# Side-chain swaps in a minibinder against an ImmA/IrrE family metallo-endopeptidase

The target was an ImmA/IrrE family metallo-endopeptidase from Bifidobacterium.

Target sequence: MDGRNVTLDRRMSYECMRRAVELTRPAPHIFEEELPENINGVYDELTHIIIIDPRLNERQKRCTLAHELLHWTHGDARCQSQYDDKAETHVRKETATLLINPFDYIQSERVYEGEAFLVAVDLNVTVGVLEDYRSILEDAPTLAVETKGCPQSSFLASPTLSAALRLHS

Starting minibinder: MDKERRILEILRKAILSLDISPELKRRYLEQIEAIVRKALPGDPEELIRRLAKLFRKLRPDDPEVEIRWRFIRHAAEIILEE

Computed backbone of the complex, before any changes:
């Protein structure tokens, strides 16, 4: 999996993400093709191909492509059309932390008073990605909270948010 | 030759990954090899058509096989266009 990297920015449109992938070497190939019910996208490690359902809206395509790209960077193989549960959980958490800025999240939750759909739209993600992000916060150990311009990786130490017990709770 | 080997490798791995009997795996691997070696020097569309027919016979109405074929078709087309 050496060399499997693509630089994504949470502000990129779906098309910008596709272009970024096209400029990366090595890179997976991305196709759009209608997929069976309840499948938005799929990555295949055998061929290094991603397929995204073209019927998805912009937010759905963004989140789905980011998710499948992370499977590609990890080299996740499917067994009988399914990824290992740990691999899928890991990628869902990474997708949420990639696409959601913690300061934008805090502000959005305040403004929309926790209404999931409104927050998800504001952050330009799906409700599923928002829920994965909220789940990360609930599972965070009680570690220090970083509130100033912290990067998203610092938010993966969301233990820092909960760990206000050590710093401010 | 390089295209032939690469396409056969992808097809072999795809068949072996399916939940089918070892006898069926051997039979389809033989058919795949014959199709690729006969058709590859010629028309890429003929190769793709023959492979599509094979995958339809393998497990009709199986979503896993249908998705697997979509990946393989795209991969083969990429290799053939190089």
């Amino acid at each position: 999996m050496d060399g499997r990297n693509v630089t994504l920015d949470r502000r990129m449109s779906y098309e910008c993400m596709r272009r970024a992938v096209e400029l990366t070497r090595p890179a997976p190939h991305i196709f759009e093709e209608e997929l069976p019910e309840n499948i938005n996208g799929v990555y295949d490690e055998l061929t290094h191909i991603i397929i995204i359902d073209p019927r998805l809206n912009e937010r759905q395509k963004r989140c789905t492509l980011a998710h499948e790209l992370l499977h590609w960077t990890h080299g996740d193989a499917r067994c009988q059309s399914q990824y290992d549960d740990k691999a899928e959980t890991h990628v869902r958490k990474e997708t949420a932390t990639l696409l959601i800025n913690p300061f934008d999240y805090i502000q959005s939750e305040r403004v929309y008073e926790g209404e999931a759909f409104l927050v998800a739209v504001d952050l330009n993600v799906t409700v599923g990605v928002l829920e994965d992000y909220r789940s990360i916060l609930e599972d965070a150990p009680t570690l220090a909270v970083e509130t100033k311009g912290c990067p998203q990786s610092s938010f993966l130490a969301s233990p820092t948010l909960s760990a206000a017990l050590r710093l401010h709770s | 030759m390089d295209k032939e080997r690469r396409i056969l490798e992808i097809l072999r791995k795809a068949i072996l990954s399916l939940d089918i009997s070892p006898e069926l795996k051997r039979r389809y691997l033989e058919q795949i090899e014959a199709i690729v070696r006969k058709a590859l020097p010629g028309d890429p569309e003929e190769l793709i058509r023959r492979l599509a027919k094979l995958f339809r016979k393998l497990r009709p109405d199986d979503p896993e096989v249908e998705i697997r074929w979509r990946f393989i078709r795209h991969a083969a087309e990429i290799i053939l266009e190089e």

All structures and binding outcomes here were computed rather than measured.

## I78A

The I78A mutant was predicted to bind more weakly than the baseline, the best design so far. Binder I78, on helix 4, had rested against target strand residues H29 and F31. Alanine kept neither contact, probably because its methyl group was too short to reach the rings.

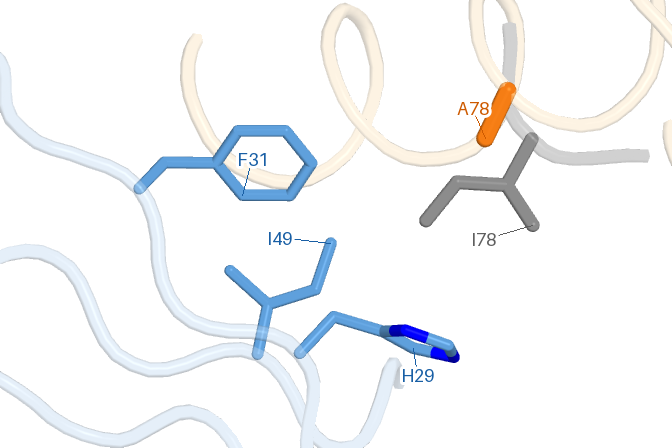
I78A near target H29, F31 and I49, with the old side chain gray, the new one orange and target residues blue. In every panel, a dashed line is a polar contact in that particular model; a bond that most other predictions lack is treated as absent in the text.

## R68N and F71N

Introducing R68N and F71N brought a steep decline in predicted binding. Binder F71 had covered target V42, Y43, D44, I49 and I51, while binder R68 only grazed target D44 and L46. The mutant could not be placed reliably on the target. Polar asparagine may have suited that largely hydrophobic patch poorly, but neither swap was tested alone.

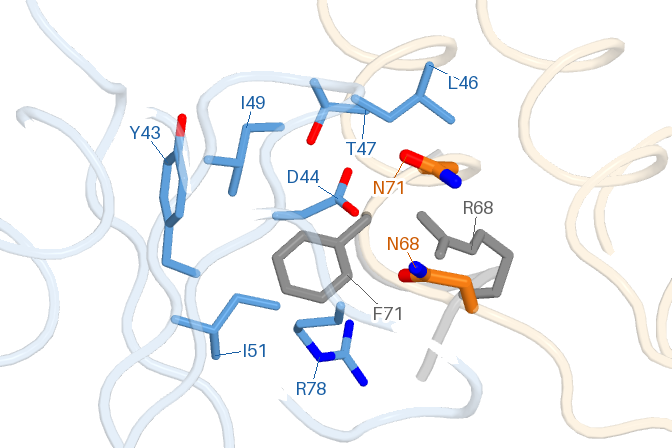
F71N and R68N laid onto the earlier design's pose, near target D44, L46, I49 and I51.

## I10Y, F71Y and I78V

With I10Y, F71Y and I78V in place, modelled binding was far weaker. Binder positions 71 and 78 kept their partners, Y10 on helix 1 settled against target L46 and T47, and binder H74 gained target I49. These contacts did not explain the loss, though burying a tyrosine hydroxyl can be costly.

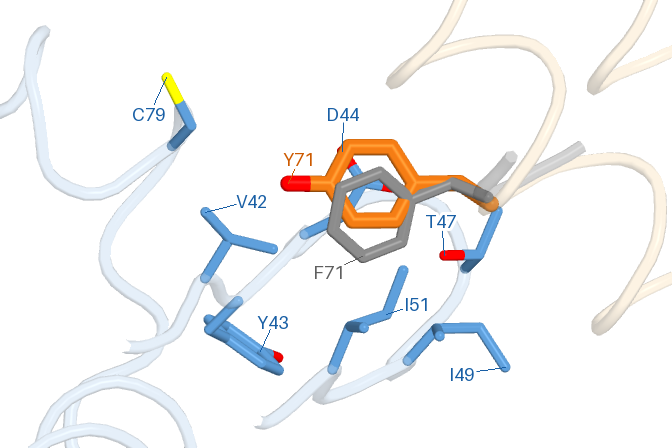
F71Y among target V42, Y43, D44, I49 and I51.

## K13Q and I78L

When K13Q and I78L were made, binding was expected to be better, and this mutant became the baseline. Binder position 13 still touched target L46, and position 78 still met target H29 and F31. Neutral glutamine may have suited its hydrophobic neighbor, or leucine may have fitted the rings better; the credit could not be divided.

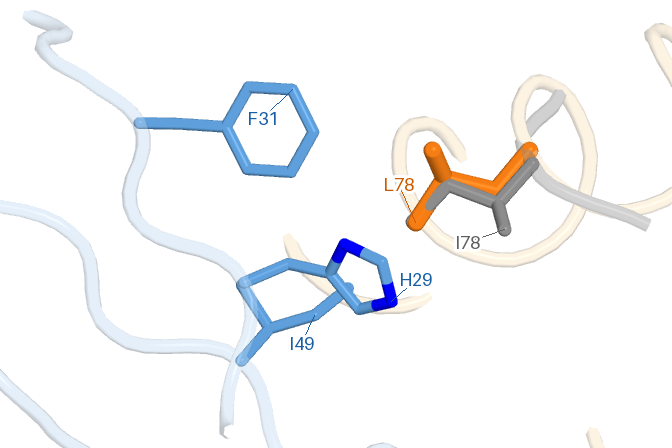
I78L beside target H29, F31 and I49.

## R73N

For R73N, the computed verdict was impaired binding. Binder R73 had formed a salt bridge with target E33, which short, neutral asparagine could not replace. Binder E64 traded target Q80 for a salt bridge with target R78 and a hydrogen bond to target S81, apparently without making up the loss.

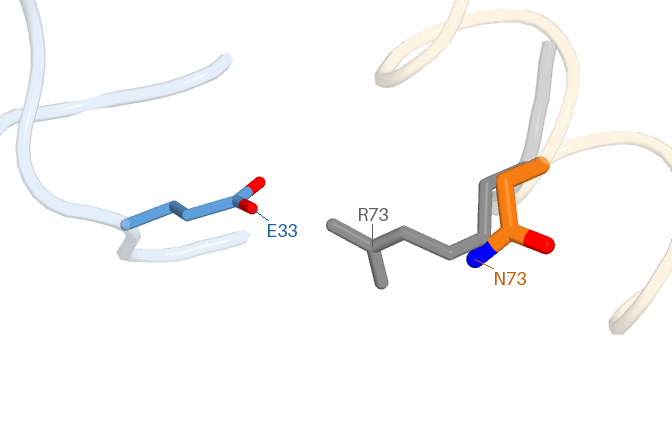
R73N opposite target E33.

## V65I and F71P

After V65I and F71P, the complex was predicted to form about as readily, and the baseline stayed. Binder position 65 remained clear of the target. Proline at 71 kept target D44, I49 and I51 but gave up V42 and Y43, while binder I67 gained target I39 and binder R70 gained target L35. An aromatic ring at 71 thus seemed dispensable.

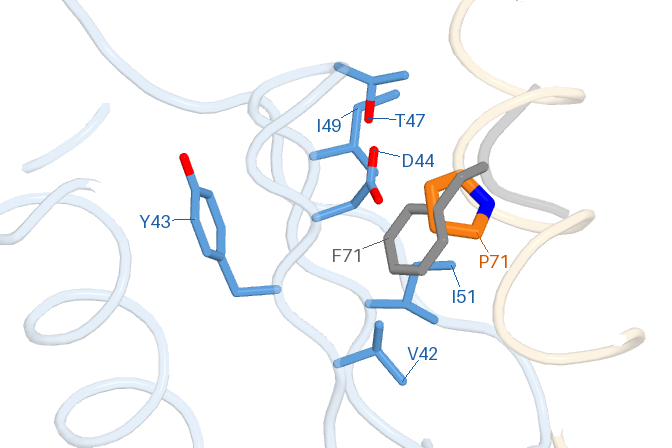
F71P near target V42, Y43, D44, I49 and I51.

## E64D and R68M

The E64D, R68M mutant showed predicted binding on par with the baseline and was set aside. The shorter acid at binder position 64 kept target S81 but lost Q80. Methionine removed the salt bridge that binder R68 made with target D44 in this baseline, suggesting that the pairing added little.

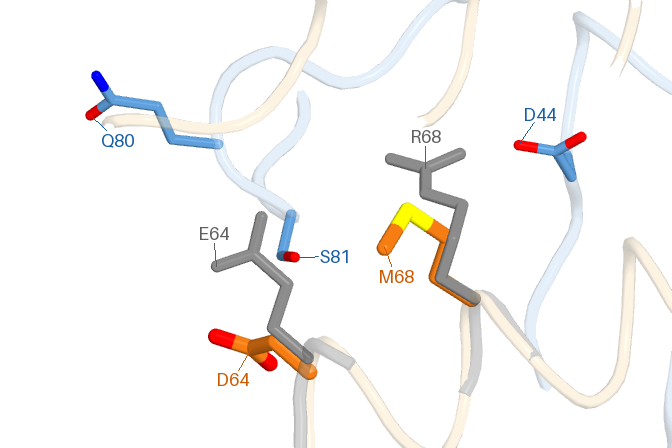
E64D and R68M near target D44, Q80 and S81.

## R70L

Introducing R70L improved predicted binding and gave a new baseline. Binder R70 had made a salt bridge with target E33 and a hydrogen bond to the backbone of target E34. Leucine gave up both, lying against target E33 and I51 instead. Binder P63 also gained target P36, and binder H74 leaned onto target E33. Hydrophobic packing plausibly outweighed the polar bonds here, particularly as binder R73 still supplied a charge partner for target E33.

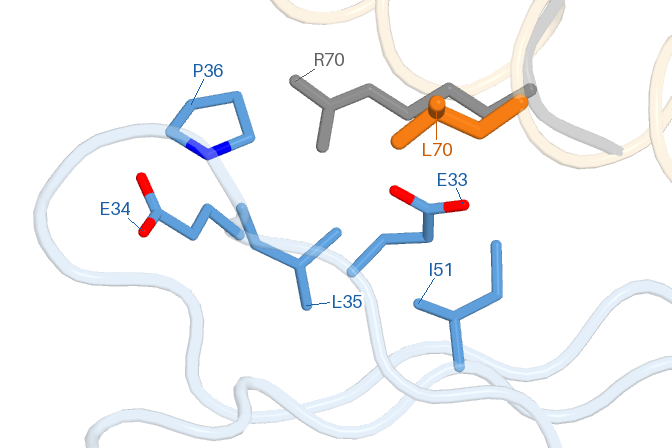
R70L among target E33, E34, L35, P36 and I51.

## L24E, E64D and F71P

With L24E, E64D and F71P in place, computed binding was weaker. Binder position 24, on helix 2, never engaged the target, D64 lost target Q80, and P71 again lost target V42 and Y43. Binder I10 and I67 gained target L46 and I39, respectively, but binder P63, R68 and L70 lost their links to target P36, D44 and I51. The new charge at 24 may have disturbed the fold, or proline may have suited this baseline less well.

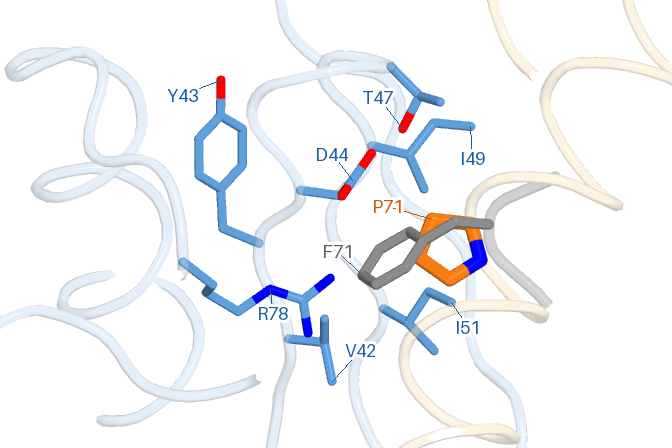
F71P near target V42, Y43, D44, I49 and I51.

## E64D

When E64D was made alone, binding was expected to be comparable, and glutamate was retained. Aspartate only brushed target Q80 and S81, where glutamate had lain against both. These contacts seemed to matter little, making E64D an unlikely sole cause of the preceding decline.

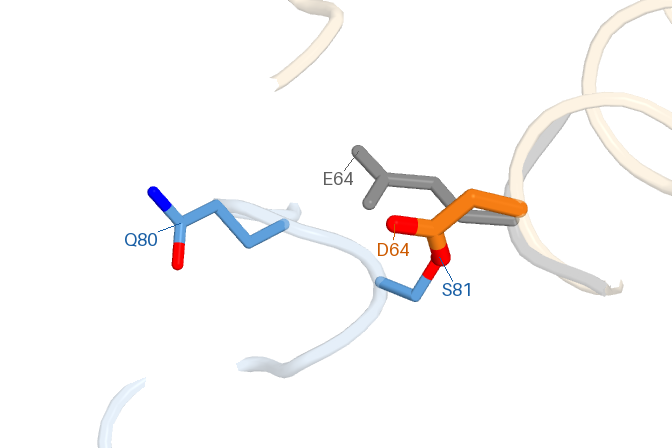
E64D beside target Q80 and S81.

## F71M and A75P

For F71M and A75P, the modelled verdict was severe impairment. Methionine kept all the partners of binder F71, while position 75 shifted from target T47 to I49. Binder E66 gained target P36, but binder L70 lost target I51, and binder L78 left target H29 and F31. Proline lacks the backbone NH that a helix needs, so it may have bent helix 4 and displaced its end.

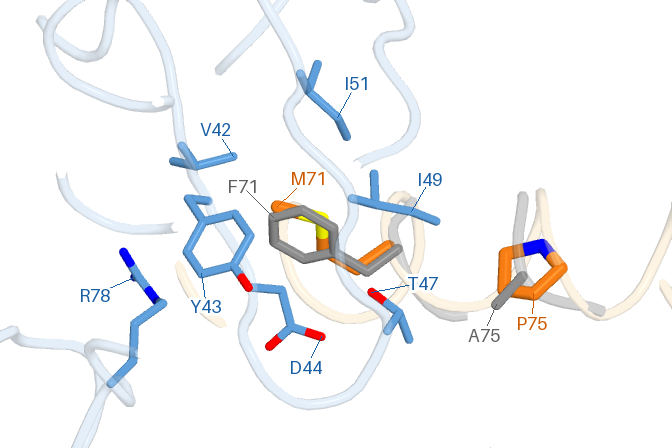
F71M and A75P near target V42, D44, T47, I49 and I51.

## R73K

After R73K, the complex was predicted to form as readily as before, and arginine stayed. Lysine preserved the salt bridge with target E33, although binder L70 slipped off target I51. Taken with R73N, this suggested that position 73 needed a long, positive side chain rather than arginine specifically.

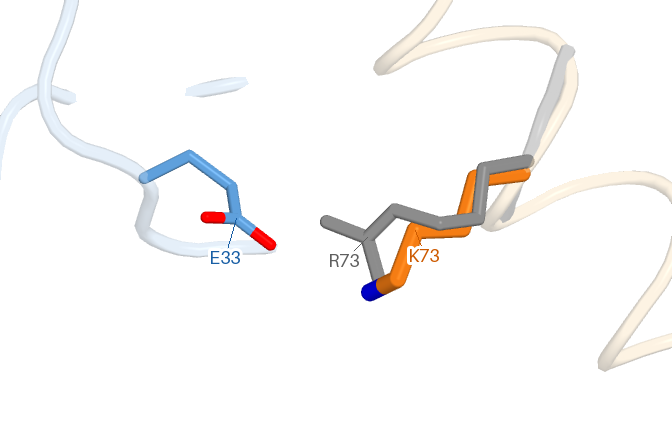
R73K opposite target E33.

## E64R, R68Y and L78R

The E64R, R68Y, L78R mutant was predicted to bind more weakly. Binder R64 still met target Q80 and S81, Y68 exchanged the salt bridge with target D44 for contact with target Q80, and binder I10 gained target T47. The new arginine at 78 stayed against target H29 and F31 and hydrogen-bonded to the histidine. Partly burying its charge may have cost more than that bond returned, though the other swaps could also have contributed.

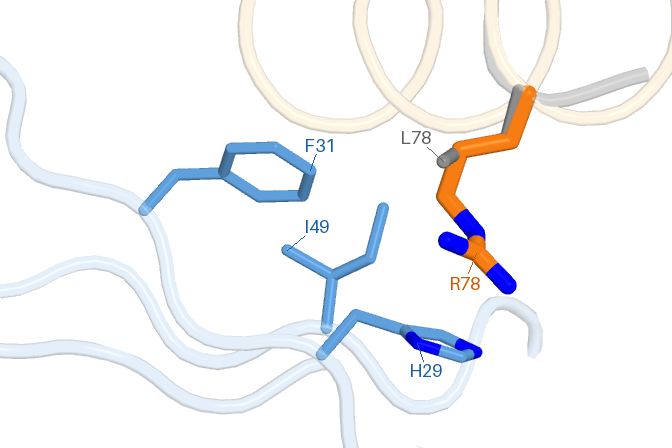
L78R beside target H29, F31 and I49.

## I67F and R73E

Introducing I67F and R73E caused a large drop in predicted binding. Phenylalanine at binder position 67 added target I39 to its contacts with P36 and V42, while binder P63 lost target P36. Glutamate at 73 abolished the salt bridge and brought a like charge near target E33. That reversal was the likelier culprit, given R73N, although crowding at 67 could not be excluded.

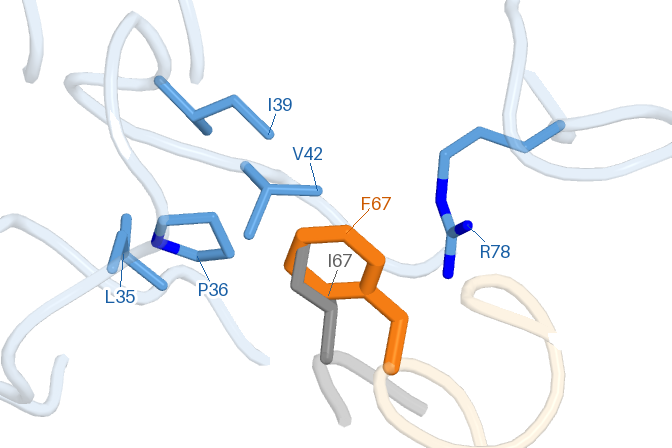
I67F among target L35, P36, I39 and V42.

## E64Y, E66F and I67V

With E64Y, E66F and I67V in place, modelled binding was about the same, so none was carried forward. Binder Y64 kept target S81, lost Q80 and hydrogen-bonded to target Q82. Binder F66 lay against target P36, which glutamate had only skimmed, and V67 retained target P36 and V42. Extra aromatic surface along these target loops brought no evident net gain.

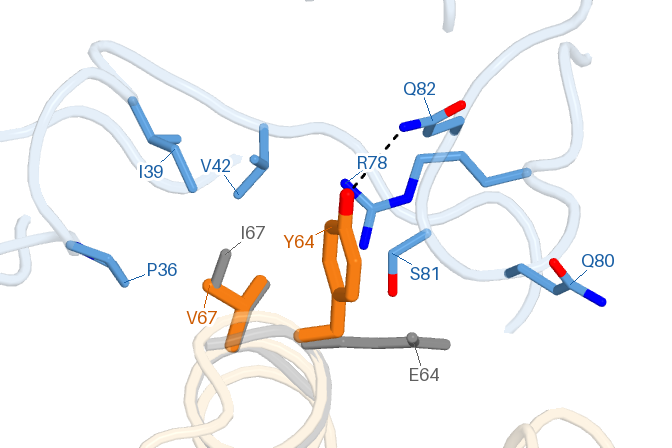
I67V and E64Y near target P36, V42, Q80, S81 and Q82.

## E64M, R73M and A75V

When E64M, R73M and A75V were made, binding was expected to be much poorer. Binder M64 kept only target S81, V75 touched target I49 as well as T47, and binder I67 gained target I39. Uncharged M73 lost the salt bridge to target E33, which probably explained part of the fall. Valine, bulkier than alanine and less suited to helices, may have added to it.

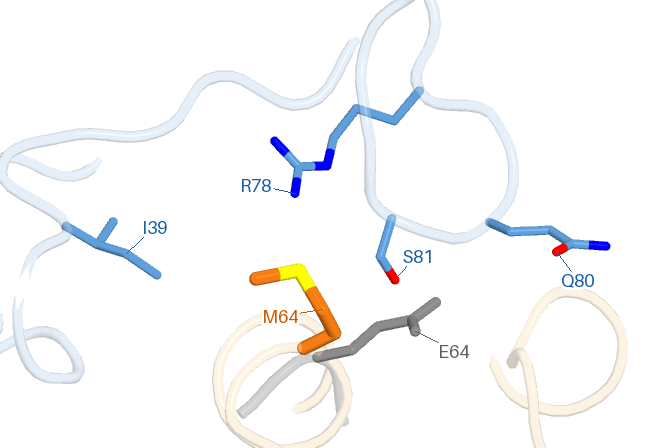
E64M near target I39, R78, Q80 and S81.

## L29I, P63V and F71A

For L29I, P63V and F71A, the computed verdict was improvement, and the mutant became the baseline. Binder position 29, on helix 2, stayed away from the target, and V63 met target P36 as proline had. Alanine at 71 kept only target D44 and I49. Binder L70 lost target I51 and binder H74 no longer lay against target E33, but binder I10 gained target L46 and binder R68 settled onto target D44 and L46. Removing the ring may have let the helix seat differently, although no swap was isolated.

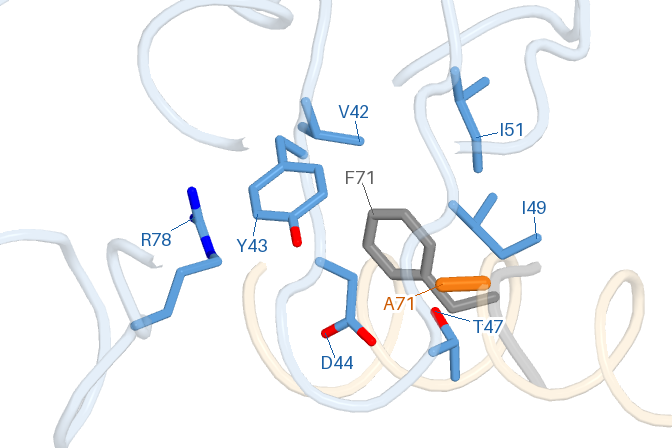
F71A among target V42, Y43, D44, I49 and I51.

## A71G and L78F

After A71G and L78F, the complex was predicted to form far less readily. Glycine at binder position 71 only grazed target T47, I49 and I51, and F78 kept target H29 but lost F31. Binder E66 gained target P36, but binder I10, R68 and H74 lost packing against target L46, D44 and I49, respectively. Binder R68 also came close to the like-charged target R78. Glycine may have loosened the helix, or phenylalanine may have been too bulky.

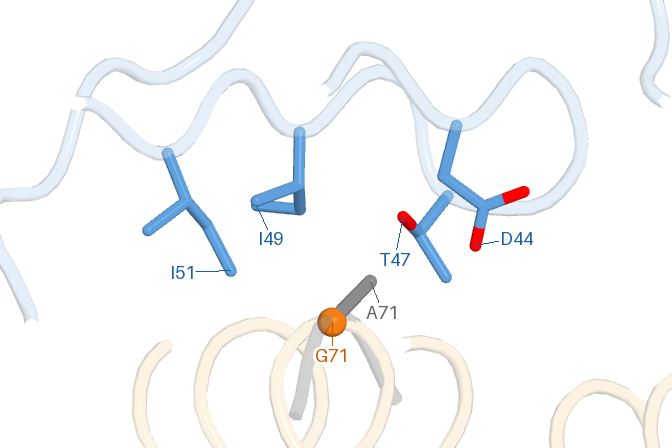
A71G near target D44, T47, I49 and I51.

## The resulting design

The best design carried K13Q, L29I, P63V, R70L, F71A and I78L. Its interface was modelled with confidence, and its predicted binding was far better than that of the starting design.

Final sequence: MDKERRILEILRQAILSLDISPELKRRYIEQIEAIVRKALPGDPEELIRRLAKLFRKLRPDDVEVEIRWLAIRHAAELILEE

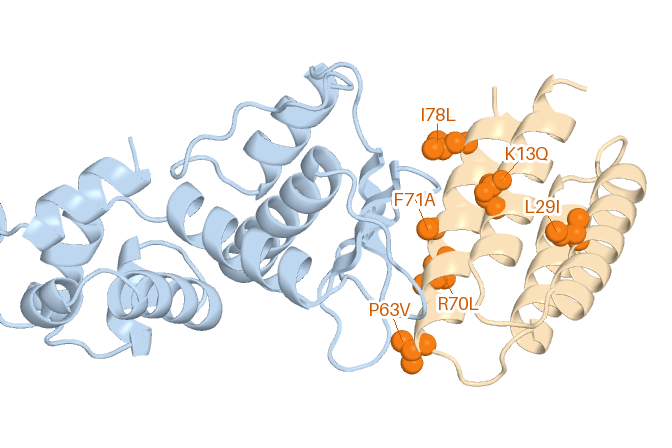
The final complex, with the target pale blue, the binder pale orange and side chains that differ from the start as orange spheres.

## What this target wants from a binder

The predictions favored an intact helix 4 laid across the target's strands. Binder position 73 needed arginine or lysine to pair with target E33; every mutant with a neutral or acidic residue there fared worse. Binder H74, never swapped, hydrogen-bonded to that same glutamate and touched target F31, I49 and I51. Position 78 favored a sizeable aliphatic side chain, leucine in the best design, against target H29 and F31.

Alanines at binder positions 71 and 75 sufficed against target D44, T47 and I49. Leucine was preferred to arginine at 70, although it had no steady target contact in the final model. Binder V63 and I67 covered target P36, with I67 also reaching V42, and binder I10, Q13 and R68 surrounded target L46. Positions 64 and 68 tolerated some change, despite their final salt bridges to target R78 and D44.

The predictions argued most clearly against losing the positive charge at binder position 73 or trimming 78 to alanine. More tentatively, because these swaps came in combinations, they disfavored asparagine, tyrosine or glycine at 71, proline or valine at 75, and arginine or phenylalanine at 78.